Mutations in a nanobody designed against RsbW

The starting design was a 113-residue nanobody (VHH), modelled against a mostly helical face of RsbW from Cyanobacteriota. All structures were computed, and every effect on binding described here came from calculation rather than experiment.

Target sequence: MPLPQITPLQVPSSLDSLAKVLSWFDQLYQSFIPKSVWLRCQLALAEGFTNAVRHAHKGLSSDLQIDLEVTVLEQQVEIRIWDFGSPFDLMKQIKDLPTDIDHHSGGGRGLKLMRDIADYLSYEQEEDGRNCLLIVKQFSTDY

Starting nanobody sequence: EVQLVESGGGVVQPGGSLRLSCVASRIDFSISLMAWYRQTPGNQRDWLATIALNSIIDYADSVKGRFTVSRDNAKNTVYLQMNSLRPEDTALYYCRDEYMDYWGQGTLVTVSS

Structure prediction before any mutation:
Amino acid sequence: MPLPQITPLQVPSSLDSLAKVLSWFDQLYQSFIPKSVWLRCQLALAEGFTNAVRHAHKGLSSDLQIDLEVTVLEQQVEIRIWDFGSPFDLMKQIKDLPTDIDHHSGGGRGLKLMRDIADYLSYEQEEDGRNCLLIVKQFSTDY
Amino acid sequence: EVQLVESGGGVVQPGGSLRLSCVASRIDFSISLMAWYRQTPGNQRDWLATIALNSIIDYADSVKGRFTVSRDNAKNTVYLQMNSLRPEDTALYYCRDEYMDYWGQGTLVTVSS
């Protein structure tokens, strides 16, 4: 496949969609990507999608759609997840996670996983009024 | 309704081993993020280990090297193998589905001579 490979998906805002999202992601795998990197990206995607459904769209209809986009480049994978929720300070929540989360009892485990996986992580409102979570994972093909 | 049922707790001497099981029902276990926690009286639950849908694992520093988490998706089961047990490992042990925020009822582990 020529690079960059940009692949969109749209699914209902429901945790029931998670299996379809992950199956779709696995179909995008390319052999030059280290398998361990791809599996970590899959986990970050699951966490980002779950966050959109459970937190950003809290109290909104499950008929609301979530747009996703995966971009595969020579040395990185980019995952974009758009939501329509009220902006919230996801980046501050991730930075404020305890270094040792042994005492954490809530959903902060997933946020820690995204922080630990991503080389770049952002959540910003775009010109069309949607919020975009961007997860970027870089890798090297020569190691 | 979703159920998480832990088992395998009991009394063991220091240095001993136990294997805990957590059987899940009525969830899509294959895409779950499963975790183990423990709790002593008067304290909040402490995270121990997490195992993702693709078997990526993370451990708390306090148990790394002694505890091993694994999953068997065919049996809807997550396991916690506990080795080199110490008296401070005495606690009520819980499994949790992190995505769906379901908890089991817990299984008691007592480490004493």

Residues are numbered sequentially along each chain, not by an antibody numbering scheme.

In the starting model, CDR1 placed Ile31 against target Leu18, Ala19 and Leu22, and Leu33 against target Leu113. From CDR2, Ala52, Leu53 and Ile56 covered a largely hydrophobic surface formed by target Leu22, Leu39, Arg40 and Leu43. Binder Asn54 hydrogen-bonded to the backbone of target Leu39, and binder Asp58 formed a salt bridge with target Lys112, although it also lay near the like charge of target Asp116. In CDR3, Tyr99 lay across target Leu18, Ala46, Glu47 and Thr50, the backbones of Glu98 and Tyr99 hydrogen-bonded to target Arg54, and Met100 met target Leu15. Binder Asp46, Trp47 and Arg96 reached target His103, Arg109 and Gly106, respectively, in and beside a loop. This design served as the initial running best.

1. L53V, in CDR2, was predicted to weaken binding relative to the starting design. Binder Leu53 had rested against target Leu22, whereas the valine design could not be placed on the target with confidence. Valine is also hydrophobic but is shorter and branches close to the backbone, so it may have lacked the reach to meet this surface.

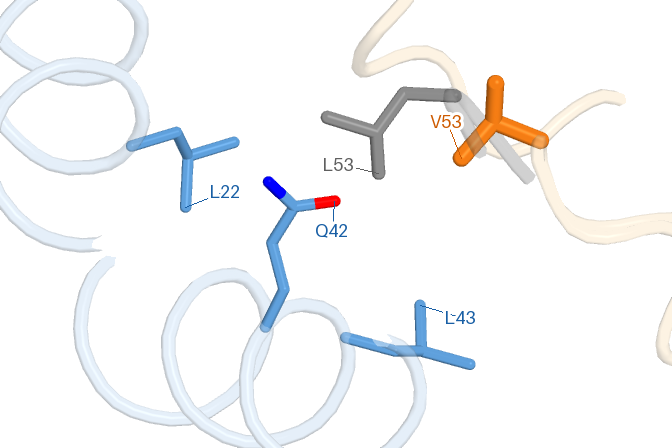
L53V is shown near target Leu22, Gln42 and Leu43, with the old side chain in gray, the new one in orange and target residues in blue. Throughout, dashed lines are the polar contacts of just the one model drawn; some don't hold up in repeat predictions, and the text doesn't count them.

2. With Y99K, in CDR3, predicted affinity fell. Binder Tyr99 had spanned target Leu18, Ala46, Glu47 and Thr50, and no reliable model of the lysine complex emerged. Lysine could in principle pair with target Glu47, but its flexible chain was probably a poor substitute for a flat ring, and target Arg54 offered a like charge nearby.

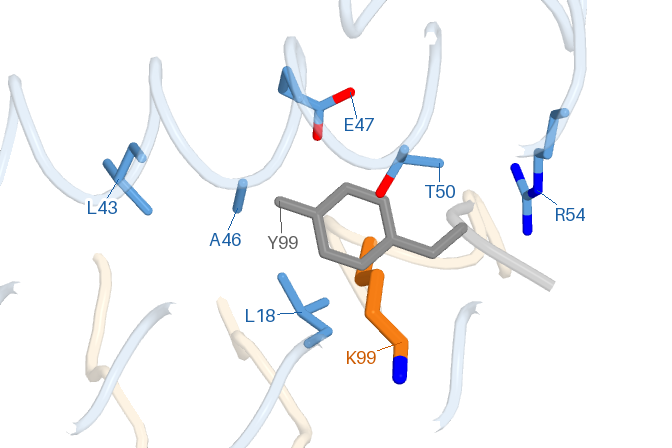
Y99K is shown with target Leu18, Ala46, Glu47, Thr50 and Arg54.

3. The design combining I31V, N54V, I56T and R96T underperformed the running best in silico. Its binding mode was uncertain, and no single mutation could be held responsible. Valine at binder position 54 had no side-chain group to replace the hydrogen bond to the backbone of target Leu39. The other mutations shortened side chains that had met the target at Leu18, Ala19 and Leu22 (position 31), Leu39, Arg40 and Leu43 (position 56) and Gly106 (position 96).

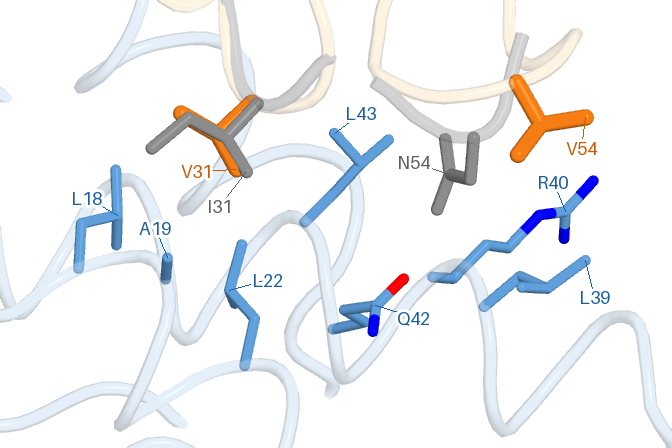
I31V and N54V are shown with target Leu18, Ala19, Leu22, Leu39 and Gln42.

4. L33D, I56V, Y99F and D101Y were together predicted to be deleterious. The model did not settle on a dependable arrangement. Aspartate put a charge where binder Leu33 had touched hydrophobic target Leu113, a plausible cost. Phenylalanine kept the ring at binder position 99 but lacked a polar group to offer target Glu47. Binder Ile56 was trimmed, and Asp101, which had only grazed target Arg54, became bulky and neutral. These effects could not be separated.

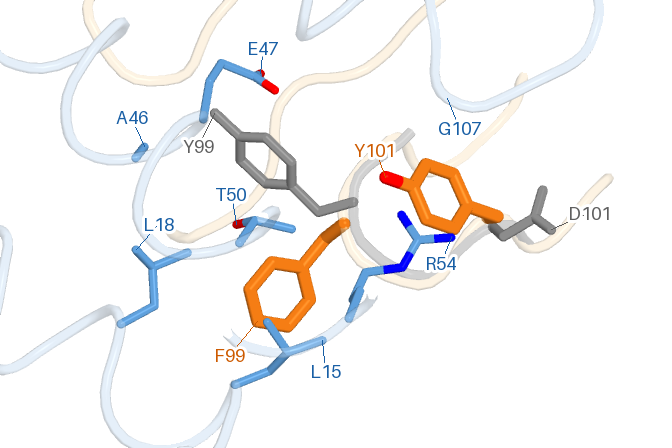
Y99F and D101Y, laid onto the earlier design's pose, are shown with target Leu18, Glu47, Thr50 and Arg54.

5. Predicted affinity fell with I31S, T50I, I56L and Y99L. Binder Tyr99 lost both its ring and its hydroxyl, Ile31 became much smaller, and Ile56 changed its branching beside target Leu39 and Leu43. Binder Thr50 had made only marginal contact with target Arg109. Without a trustworthy model of the new complex, the cause remained open.

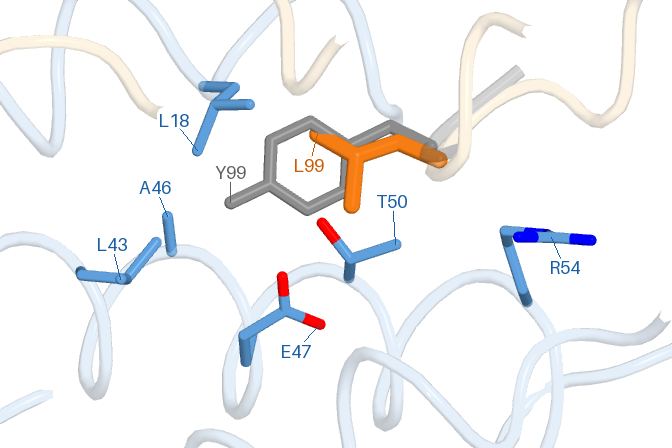
Y99L, laid onto the earlier design's pose, is shown with target Leu18, Ala46, Glu47 and Thr50.

6. Y99G alone underperformed in silico and left the nanobody's position uncertain. Glycine retained the backbone atoms that had hydrogen-bonded to target Arg54, but removed the side chain that had covered target Leu18, Ala46, Glu47 and Thr50. The result suggested that the backbone interaction was not sufficient, although the added flexibility of glycine may also have loosened CDR3.

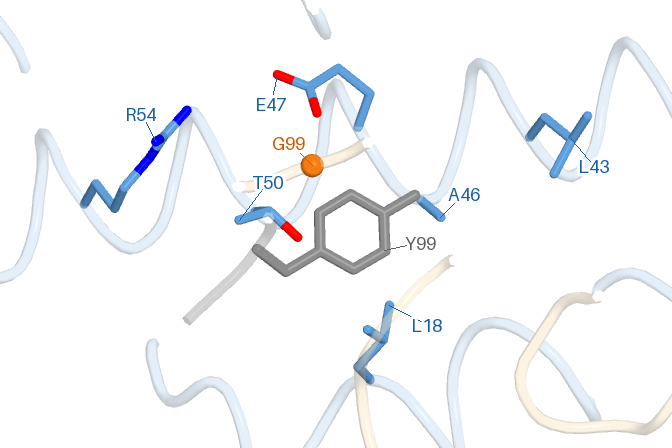
Y99G is shown with target Leu18, Ala46, Glu47, Thr50 and Arg54.

7. The combination of A52N, L53A, E98G and Y99D was predicted to weaken binding. No convincing complex was obtained. In CDR2, a polar group replaced the binder methyl beside target Leu43, and the leucine that had reached target Leu22 was cut back. In CDR3, the side chain lying along target Arg109 disappeared, and an acid was introduced near target Glu47. Any of these could have contributed.

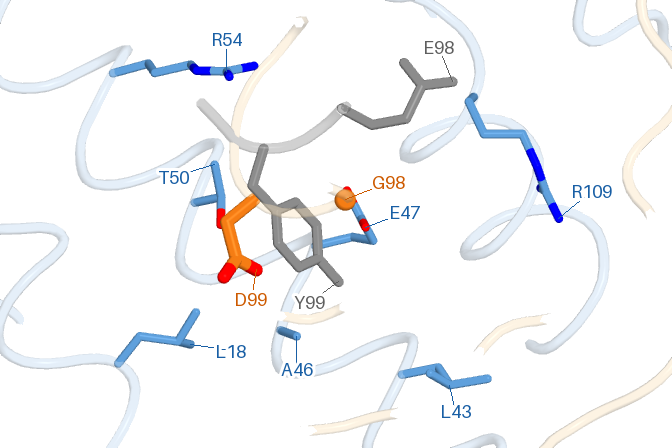
Y99D and E98G are shown with target Glu47, Thr50, Arg54 and Arg109.

8. N54K, in CDR2, lowered predicted affinity. Binder Asn54 had lain against target Leu39 and hydrogen-bonded to its backbone, whereas the lysine design had no well-defined placement. Lysine can donate hydrogen bonds too, but its charged tip extends much farther, and target Arg40 was close by. A short, neutral amide probably suited this site better.

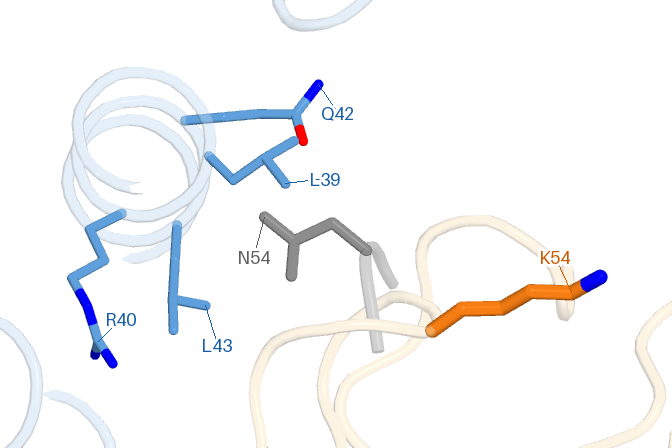
N54K, laid onto the earlier design's pose, is shown with target Leu39, Arg40, Gln42 and Leu43.

9. A design carrying A52P, N54D, M100L and D101E underperformed in silico. Aspartate matches asparagine in size but cannot normally donate a side-chain hydrogen bond, which may have cost the link to the backbone of target Leu39. Proline could have distorted CDR2 beside target Leu43. The CDR3 mutations, near target Leu15 and Arg54, were more conservative. The predicted complex was too uncertain to test these explanations.

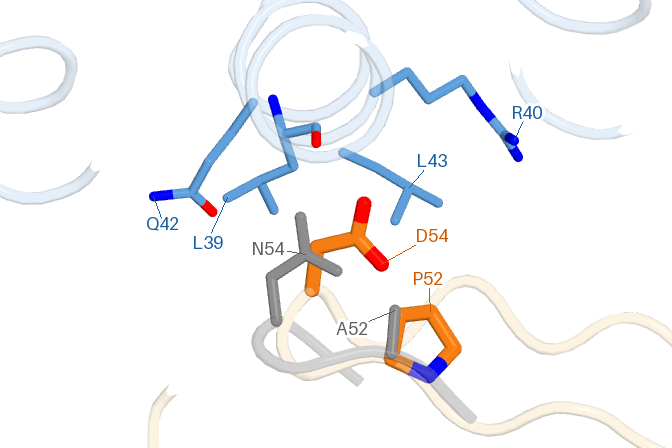
N54D and A52P, laid onto the earlier design's pose, are shown with target Leu39, Arg40, Gln42 and Leu43.

10. L33I, I56D, Y99E and D101M were predicted to be deleterious as a set. Acids replaced binder Ile56, beside target Leu39 and Leu43, and binder Tyr99, beside target Glu47. Burial of charge and repulsion were therefore both plausible, but the modelled arrangement was unreliable. The roles of the mutations near target Leu113 and Arg54 were likewise unresolved.

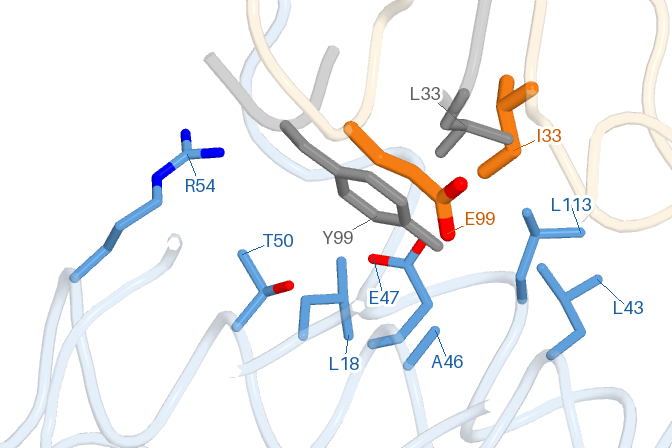
Y99E and L33I are shown with target Leu18, Glu47, Thr50 and Leu113.

11. With D28I, in CDR1, predicted affinity fell. Binder Asp28 had only brushed target Ala19, yet the isoleucine design could not be positioned with any certainty. The contacts did not explain this result. One possibility was that a small polar residue here helped to maintain the shape of the loop.

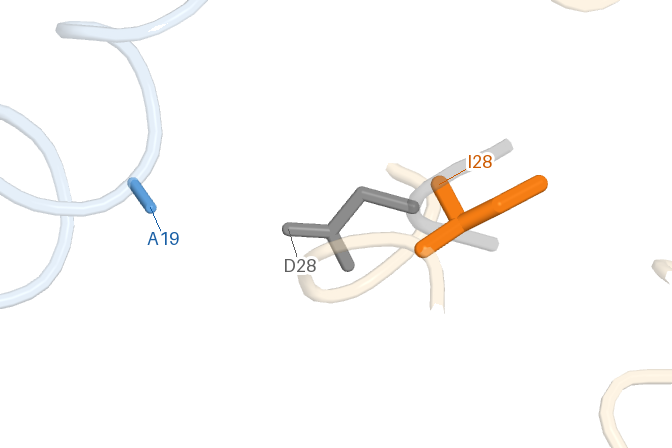
D28I is shown with target Ala19.

12. A52Y, in CDR2, was predicted to weaken binding. The methyl group of binder Ala52 had sat against target Leu43, and the tyrosine design yielded no credible binding mode. A large ring may have been hard to accommodate at such close quarters without displacing its neighbours. The starting design remained the running best.

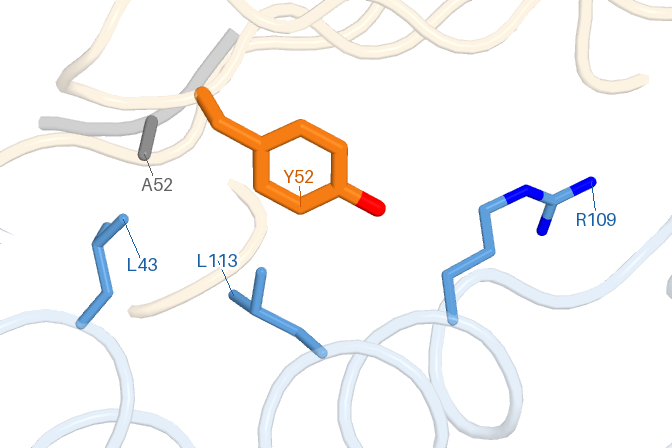
A52Y is shown with target Leu43, Arg109 and Leu113.

13. The design combining D28N, I31T, I57T and E98D outperformed the running best in silico. Binder Thr31, branched like isoleucine, preserved the contacts with target Leu18, Ala19 and Leu22. Binder Asn28 still only skimmed target Ala19, and position 57 had no consistent contact before or after. Binder Asp98 touched target Arg54 and Arg109 only lightly, without the backbone hydrogen bond that Glu98 had made. These contacts did not account for the gain, which could not be assigned to any one mutation. All four were carried forward in the new running best.

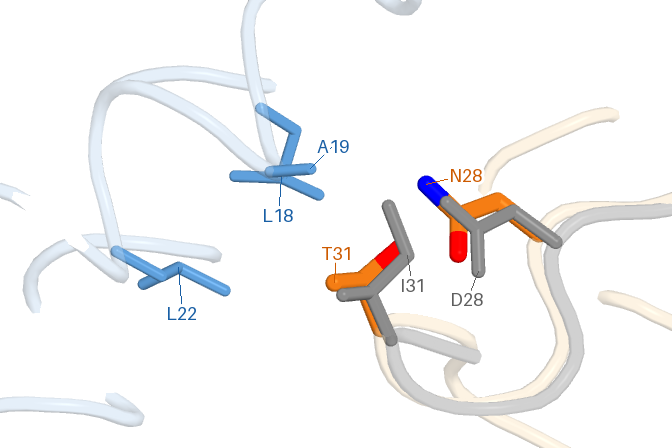
I31T and D28N are shown with target Leu18, Ala19 and Leu22.

14. Predicted affinity rose when Y99H was added to design 13. In that design, binder Tyr99 had hydrogen-bonded to target Glu47. Histidine kept this bond, the contacts with target Glu47 and Thr50, and the backbone hydrogen bond to target Arg54, while giving up target Leu18 and Ala46. Elsewhere, binder Leu33 gained contact with target Arg109, whereas binder Thr31 and Leu53 drew away from target Ala19 and Leu22, respectively. Tyrosine and histidine both combine a ring with a hydrogen-bonding group, unlike the other residues tried here, and the more compact ring may have fitted better. This design became the running best.

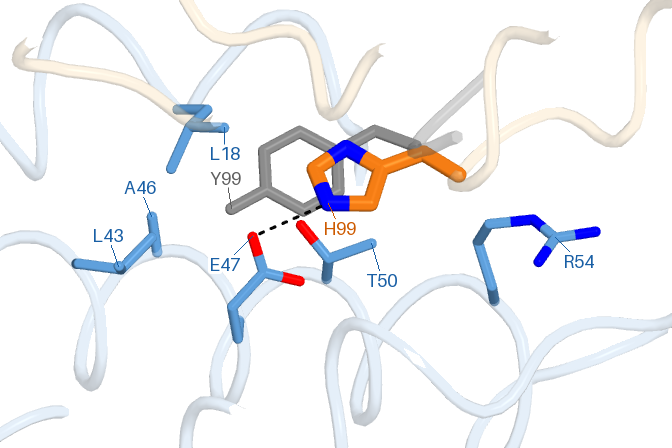
Y99H is shown with target Leu18, Ala46, Glu47, Thr50 and Arg54.

15. L53F, introduced into design 14, was predicted to strengthen binding substantially. Binder Leu53 had by then been touching target Gln42 and Leu43. Phenylalanine retained both, recovered target Leu22 and extended to target Ala46. Binder Thr31 also regained target Ala19, and binder Tyr37 and Ile56 came against target Gly106 and Leu39, respectively. The larger ring appeared to fill a hydrophobic patch that leucine had covered only partly, consistent with the predicted loss on shortening this side chain in design 1. The mutation was kept in the running best.

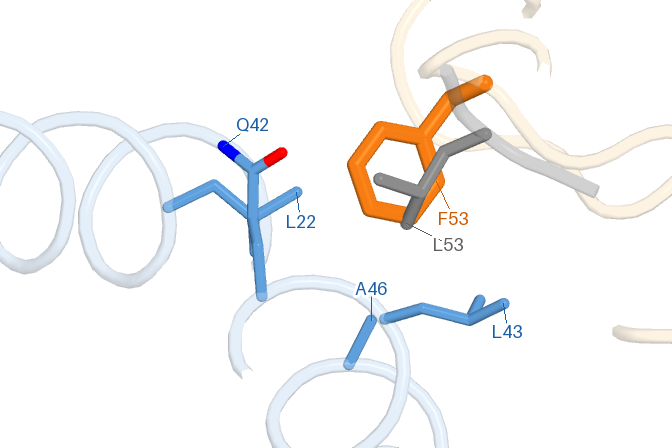
L53F is shown with target Leu22, Gln42, Leu43 and Ala46.

16. With A52W, N54R, H99S and M100I, predicted affinity fell sharply relative to design 15. Binder Trp52 reached target Leu113 as well as Leu43. Binder Arg54 formed a salt bridge with target Asp26, but gave up the hydrogen bonds that asparagine had made to target Gln42 and the backbone of Leu39. Binder Ser99 kept only the backbone bond to target Arg54, losing Glu47 and Thr50, and position 100 remained peripheral. Binder Leu33, Ile56 and Asp58 also lost their respective contacts with target Leu113, Arg40 and Lys112. The new interactions apparently failed to compensate, although no mutation was isolated.

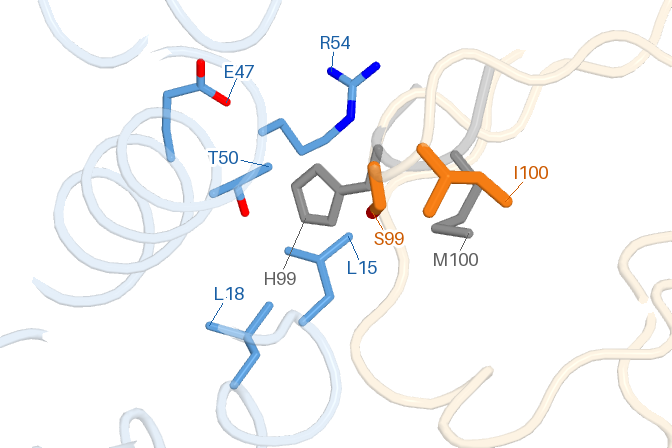
H99S and M100I are shown with target Leu15, Leu18, Glu47, Thr50 and Arg54.

17. L33E, D58Y, D98W and D101E together underperformed design 15 by a wide margin in silico. The resulting complex was poorly defined. Glutamate brought a charge to the binder position facing target Leu113, and tyrosine could not maintain the salt bridge with target Lys112. Tryptophan replaced a small acid beside target Arg109, while binder position 101 had been only marginally involved. The individual costs were unknown.

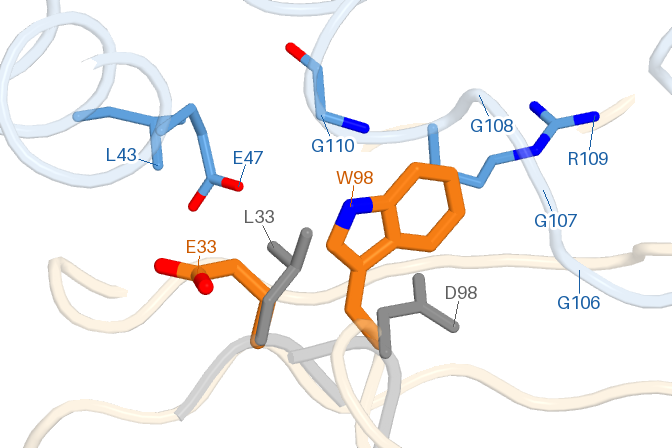
D98W and L33E, laid onto the earlier design's pose, are shown with target Leu43, Glu47, Gly106 and Arg109.

Design 15 was the best overall. It carried D28N, I31T, L53F, I57T, E98D and Y99H, had a confidently modelled interface, and far outperformed the starting design in silico.

Final nanobody sequence: EVQLVESGGGVVQPGGSLRLSCVASRINFSTSLMAWYRQTPGNQRDWLATIAFNSITDYADSVKGRFTVSRDNAKNTVYLQMNSLRPEDTALYYCRDDHMDYWGQGTLVTVSS

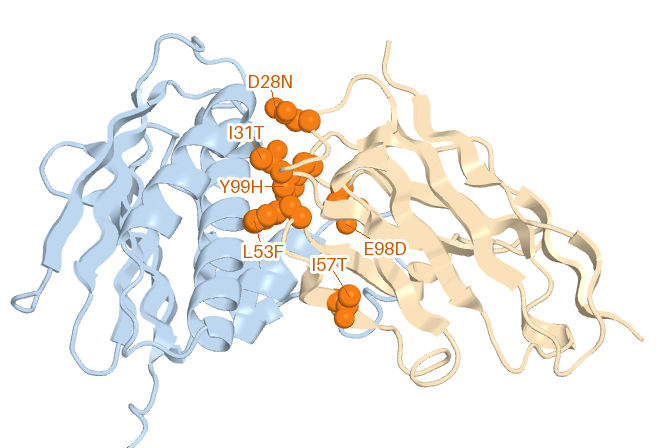
The final complex is shown with the target in pale blue, the binder in pale orange and the side chains that differ from the start as orange spheres.

Taken together, the predictions most clearly favored a large hydrophobic ring at binder position 53, covering target Leu22, Gln42, Leu43 and Ala46, and a compact, hydrogen-bonding ring at position 99, facing target Glu47 and Thr50. Around the hydrophobic patch, they favored a small residue at binder position 52 and a short, neutral amide at position 54, able to bond to target Gln42 and the backbone of Leu39.

The best model also retained hydrophobic binder Leu33 and Ile56, the salt bridge from binder Asp58 to target Lys112, and Thr31 against the target helix bearing Leu18 and Leu22, although these positions were changed only in combinations. Binder Tyr37, Asp46, Trp47, Arg96 and Trp103 held the target loop from Asp102 to Gly106, and binder Asp98 lay along target Arg109.

The predictions argued against shortening binder position 53, replacing the ring at 99 with lysine or glycine, adding bulk at 52, or introducing lysine at 54 or isoleucine at 28. Acids at binder positions 33, 56 and 99 appeared only in designs that underperformed in silico, a weaker reason to avoid them because other mutations always accompanied them.